The target is a DinB family protein.

Target sequence: MTVDEQATQAPTGTPAPTGERADLLDVLAKHRHFLRFTTRDLTDEQAGLRTTASELCLGGLIKHVTSVERNWVDFILNGPSAMGDFTAMTEADWARRADEFRMLPGDTLAGVLAEYDEVARRTNDLVATLPDLGAAWPLPKAPWFEAETQWSARRVLMHIAAETAQHAGHADIIRESLDGAKSMG

Starting minibinder: DDDDDDDDFFSKKAARLFLKFMKLVEKKAEDSGSPPGPSVVSDAFDEFKDNYSDEDVKILRLFMYLIGFFF

All structures and outcomes here were computed, not measured, and real binding may differ.

## Step 1: position 69

We began with p.Phe69Pro, at a binder loop residue with no lasting hold on the target. The variant was predicted to bind more weakly than the template, the best design so far. Pro69 made a backbone hydrogen bond to the target's His159, but the binder's Leu62 and Tyr65 left target Phe101, which perhaps outweighed the gain.

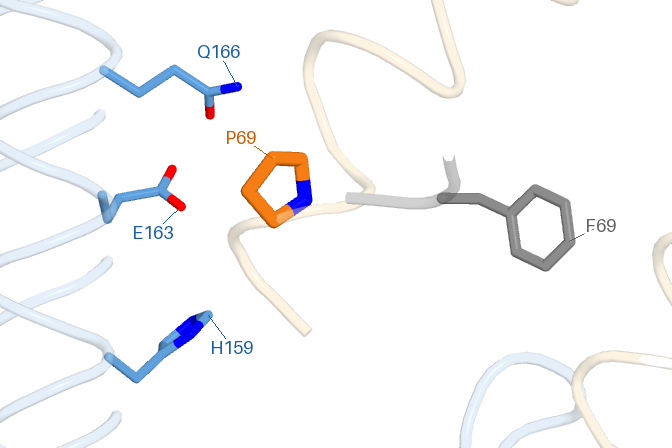
The p.Phe69Pro edit near His159, Glu163 and Gln166, with the old side chain gray, the new one orange and target residues blue. Dashes in these pictures mark polar contacts in a single prediction; a bond that most other predictions lack is treated as absent in the text.

## Step 2: positions 16, 37 and 67

Next came p.Arg16Asn + p.Gly37Val + p.Ile67Phe. Arg16 had formed a salt bridge with the target's Glu91, Gly37 a backbone hydrogen bond with its Pro143, and Ile67 had rested against its Trp144. Predicted binding was far weaker. No reliable placement emerged, and no single edit could be blamed.

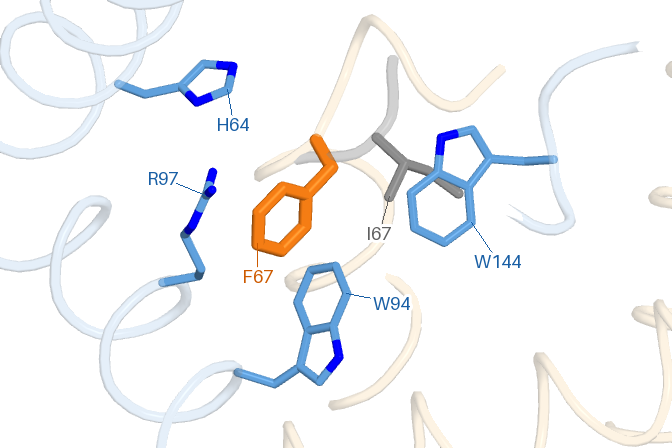
The p.Ile67Phe edit with target His64, Trp94, Arg97 and Trp144.

## Step 3: position 62

Leu62, in the binder's third helix, lay against the target's Phe101. With p.Leu62Asp, the design was predicted to bind much more weakly. The aspartate sat near target Glu55, and binder Tyr65 lost target Phe101, His167 and His170. Trading a hydrophobic contact for repulsion between negative charges probably unsettled this patch.

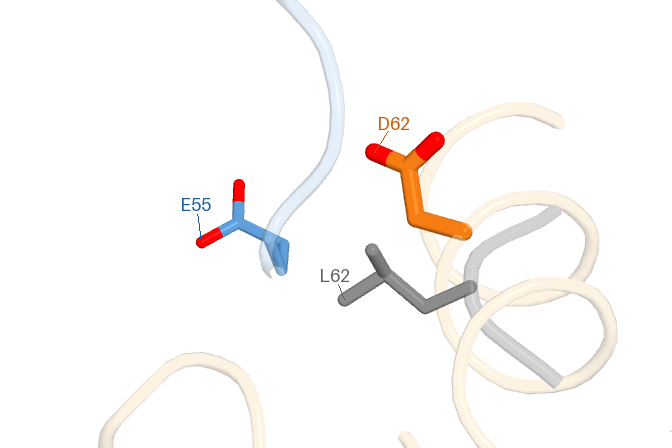
The p.Leu62Asp edit beside target Glu55.

## Step 4: position 36

The edit p.Pro36Asp replaced a loop proline that touched the target's Pro143. The prediction was for weaker binding. Asp36 pressed against target Glu146, again bringing like charges together, a plausible cause of the decline.

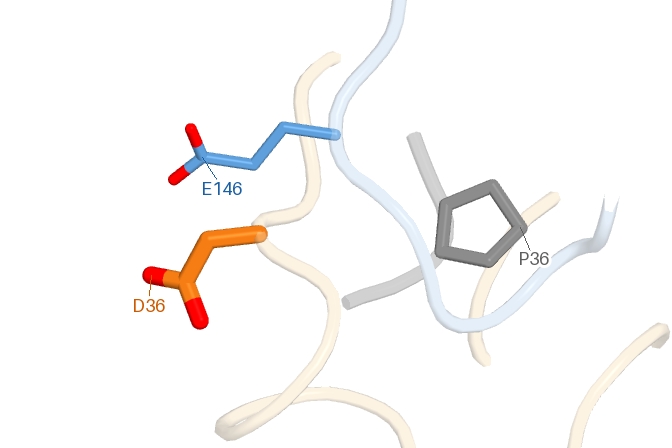
The p.Pro36Asp edit beside target Glu146.

## Step 5: position 11

In the first helix, p.Ser11His changed a serine that met the target's Ala95 and hydrogen-bonded to its Asp99. This design was expected to bind far more weakly. Its position on the target was uncertain, but a bulky ring may not fit where a small hydroxyl reached the carboxylate.

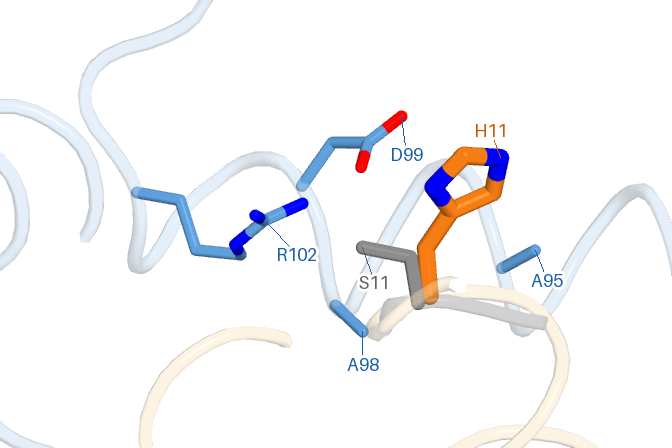
The p.Ser11His edit overlaid on the template's pose, with target Ala95, Ala98, Asp99 and Arg102.

## Step 6: positions 19, 36 and 59

We then saw p.Leu19Glu + p.Pro36Ala + p.Ile59Phe. Leu19 had leaned on the target's Glu91 and Trp94, Pro36 on its Pro143, and Ile59 had grazed its Glu55. Together they were predicted to weaken binding. Glu19 held no stable contact, while Ala36 and Phe59 only skimmed the surface. An acid facing target Glu91 seemed a poor substitute for leucine, though that edit was never isolated.

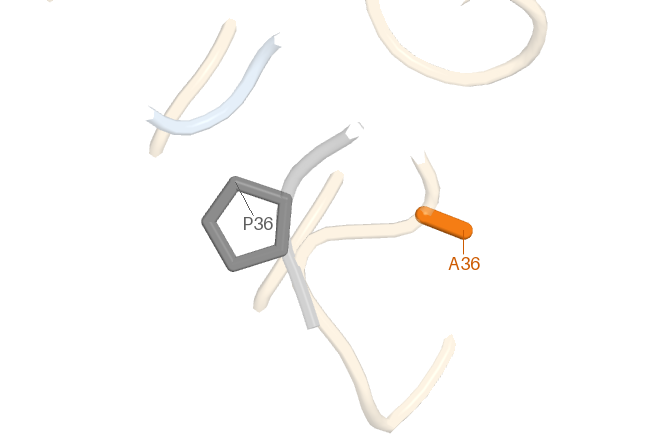
The p.Pro36Ala edit, with no target residue near enough to draw.

## Step 7: positions 11, 12 and 67

For p.Ser11Val + p.Lys12Glu + p.Ile67Tyr, the original contacts were Ser11 with target Ala95 and Asp99, Lys12 faintly with target Glu91 and Ala95, and Ile67 with target Trp144. Modelled binding weakened sharply, and the binder could not be placed with confidence. Losing the serine hydroxyl, adding an acid near target Glu91 or enlarging residue 67 could each have contributed.

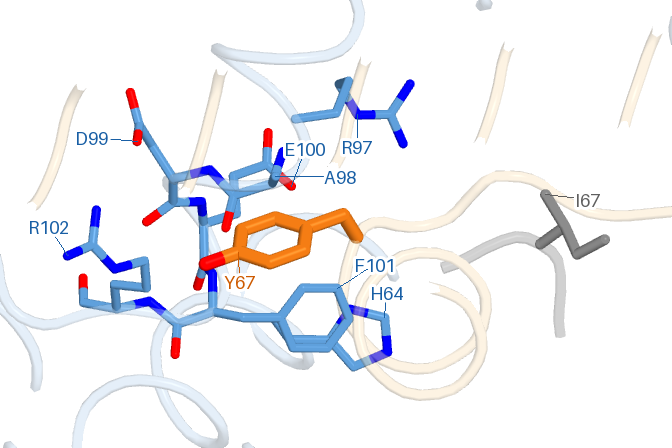
The p.Ile67Tyr edit overlaid on the template's pose, with target residues including His64, Arg97 and Phe101.

## Step 8: positions 36, 62 and 65

This step combined p.Pro36Ile + p.Leu62His + p.Tyr65Lys. Pro36 had touched the target's Pro143 and Leu62 its Phe101, while Tyr65 had nestled among its Leu56, Phe101, His167 and His170. The combination was predicted to bind much more weakly, with no trustworthy pose. More polar side chains at 62 and 65 may have spoiled the packing around target Phe101, although the effects could not be separated.

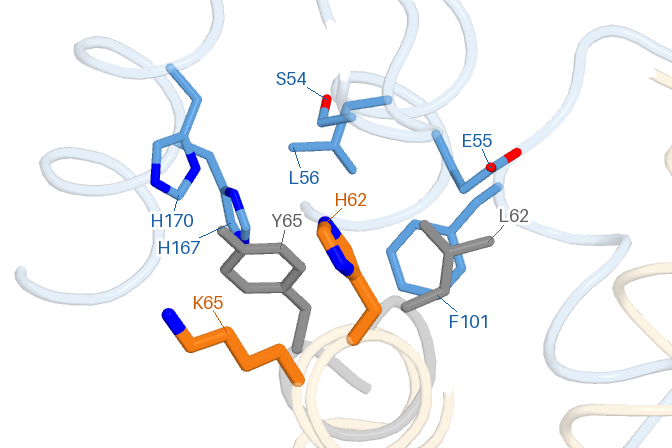
The p.Tyr65Lys and p.Leu62His edits with target Glu55, Leu56, Phe101, His167 and His170.

## Step 9: position 65

On its own, p.Tyr65Phe removed just the hydroxyl from that tyrosine between target Leu56, Phe101, His167 and His170. Far weaker binding was predicted. The ring kept His170 and reached target Gln166, but lost the other partners. The hydroxyl may have helped seat it beside the polar histidines, though no hydrogen bond had been seen.

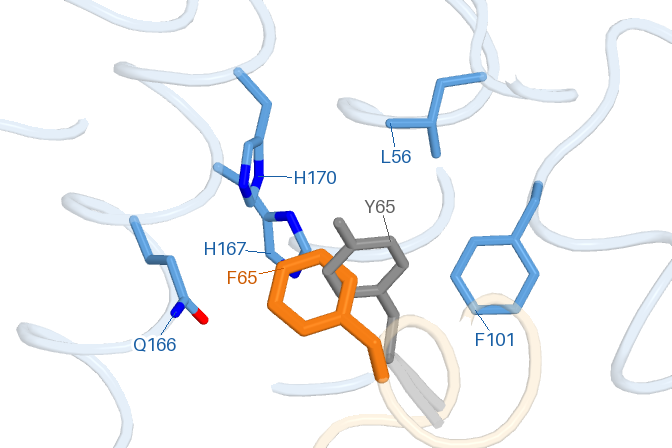
The p.Tyr65Phe edit with target Leu56, Phe101, Gln166, His167 and His170.

## Step 10: positions 37, 38 and 70

Then came p.Gly37Lys + p.Pro38Asn + p.Phe70Arg. Gly37 had bonded to the backbone of target Pro143, Pro38 had opened the second helix against target Trp144 and Glu146, and Phe70 had brushed target Gln166. The variant was predicted to bind more weakly. The binder shifted, Lys37 and Asn38 found no regular partners, and Arg70 stayed peripheral. Glycine and proline may have shaped the turn to fit this target loop.

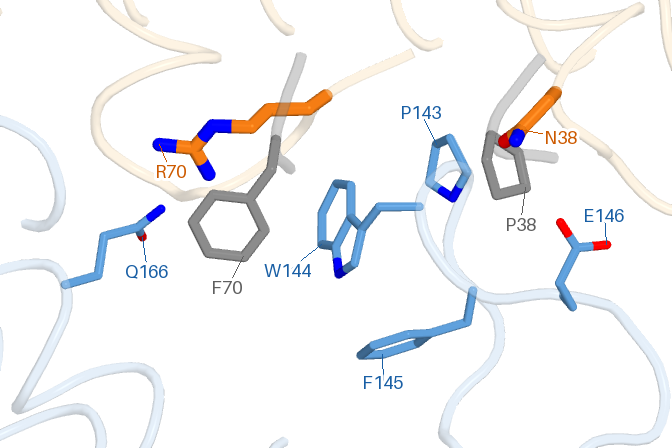
The p.Phe70Arg and p.Pro38Asn edits with target Pro143, Trp144, Phe145, Glu146 and Gln166.

## Step 11: position 59

The edit p.Ile59Asp altered a third-helix residue in only slight contact with the target's Glu55. Binding was predicted to be much weaker, and no dependable pose was found. That faint contact hardly explained so large a change. Charge repulsion or a destabilized helix were both possible.

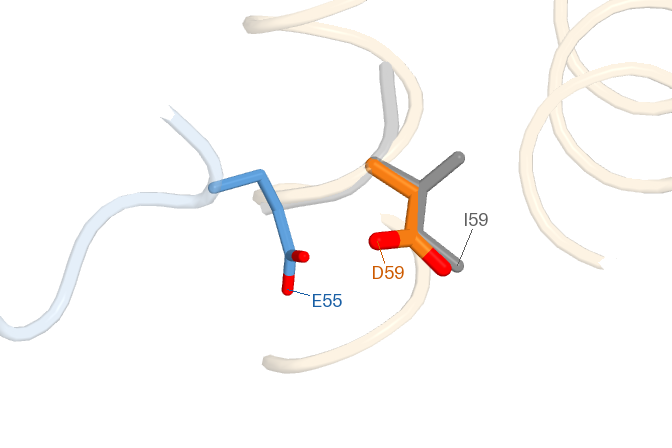
The p.Ile59Asp edit overlaid on the template's pose, beside target Glu55.

## Step 12: position 70

With p.Phe70Gly, the binder shed a ring that had only brushed the target's Gln166. This design was predicted to bind more tightly and became the template. Gly70 was just as marginal to the interface, so its contacts offered no explanation. A more flexible tail may have settled more easily.

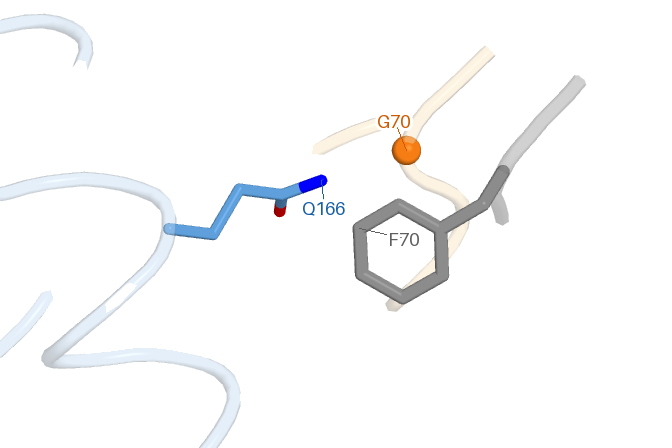
The p.Phe70Gly edit near target Gln166.

## Step 13: positions 10, 15 and 69

Onto that template went p.Phe10Tyr + p.Ala15Gly + p.Phe69Pro. Phe10 had lain against the target's Glu55 and Arg102, Ala15 against its Glu91, Trp94 and Ala95, and Phe69, in this template, against its Trp144. Tighter binding was predicted, and all three edits were carried forward.

Tyr10 kept Arg102 and hydrogen-bonded to target Glu55, Gly15 made only light contact, and Pro69 met target Glu163. Binder Met22 gained target Phe86 and Trp94, while binder Arg16 lost its salt bridge. A hydroxyl plausibly suited the charged surroundings of position 10, but no edit could claim the credit alone. Since p.Phe69Pro had lowered predicted binding in step 1, its effect may have depended on the accompanying changes.

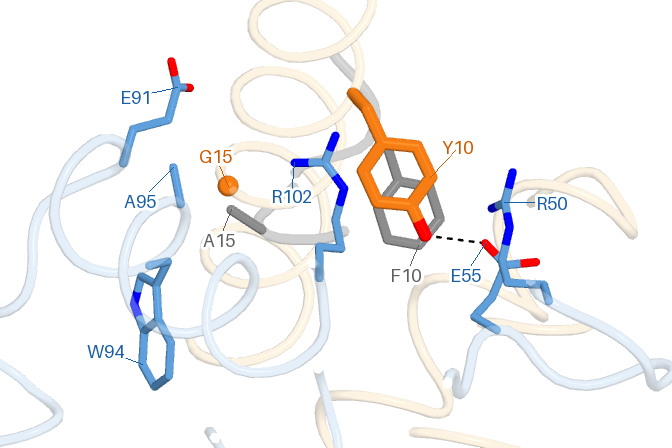
The p.Phe10Tyr and p.Ala15Gly edits with target Arg50, Glu55, Glu91, Trp94, Ala95 and Arg102.

## Step 14: position 36

By now Pro36 only skirted the target's Pro143, Phe145 and Glu146. The edit p.Pro36Tyr left predicted binding about the same, and the template stayed. Tyr36 lay along target Ala142 and Pro143, suggesting that this edge had room for an uncharged ring but little to gain from it.

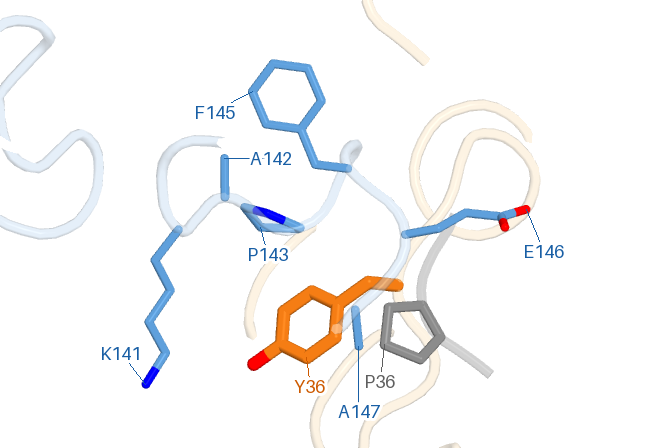
The p.Pro36Tyr edit with target residues including Ala142, Pro143, Phe145 and Glu146.

## Step 15: positions 26, 65 and 70

Here the edits were p.Glu26Arg + p.Tyr65Phe + p.Gly70Pro. Glu26 had touched the target's Thr87, Tyr65 still sat among its Leu56, Phe101, His167 and His170, and Gly70 had no persistent partner. The variant was predicted to bind far more weakly and had no credible pose. In light of step 9, losing the tyrosine hydroxyl was a likely contributor, though the other edits may also have mattered.

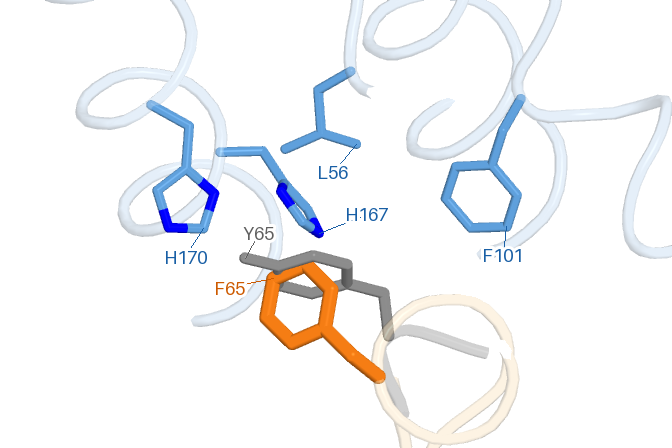
The p.Tyr65Phe edit with target Leu56, Phe101, His167 and His170.

## What the predictions favored

The best design came from step 13 and carried p.Phe10Tyr + p.Ala15Gly + p.Phe69Pro + p.Phe70Gly. It had a confidently modelled interface and was predicted to bind more tightly than the starting design.

Final sequence: DDDDDDDDFYSKKAGRLFLKFMKLVEKKAEDSGSPPGPSVVSDAFDEFKDNYSDEDVKILRLFMYLIGPGF

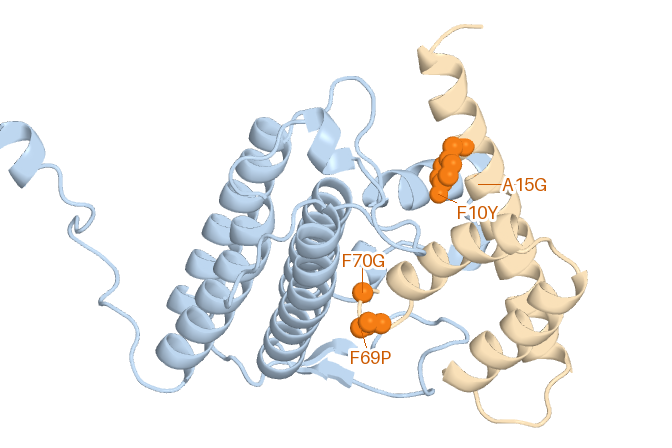
The final complex, with the target pale blue, the binder pale orange and the changed side chains as orange spheres.

The predictions favored a hydrophobic center, with binder Phe18, Leu19, Met22, Phe63 and Leu66 around target Trp94, and binder Met22, Val41, Phe63 and Ile67 against target Trp144. Beside target Phe101, they favored leucine at 62 and tyrosine at 65, where even phenylalanine fell well short.

Around that center, the favored binder had a small hydrogen-bonding serine at 11 facing target Asp99 and Arg102, and Gly37 bonded to the backbone of target Pro143. Glycine was preferred to phenylalanine at 70, while Tyr10, Gly15 and Pro69 were supported only as a set. The predictions argued against bulk at 11 and against acids at binder positions 36, 59 and 62, close to the target's Glu146 or Glu55.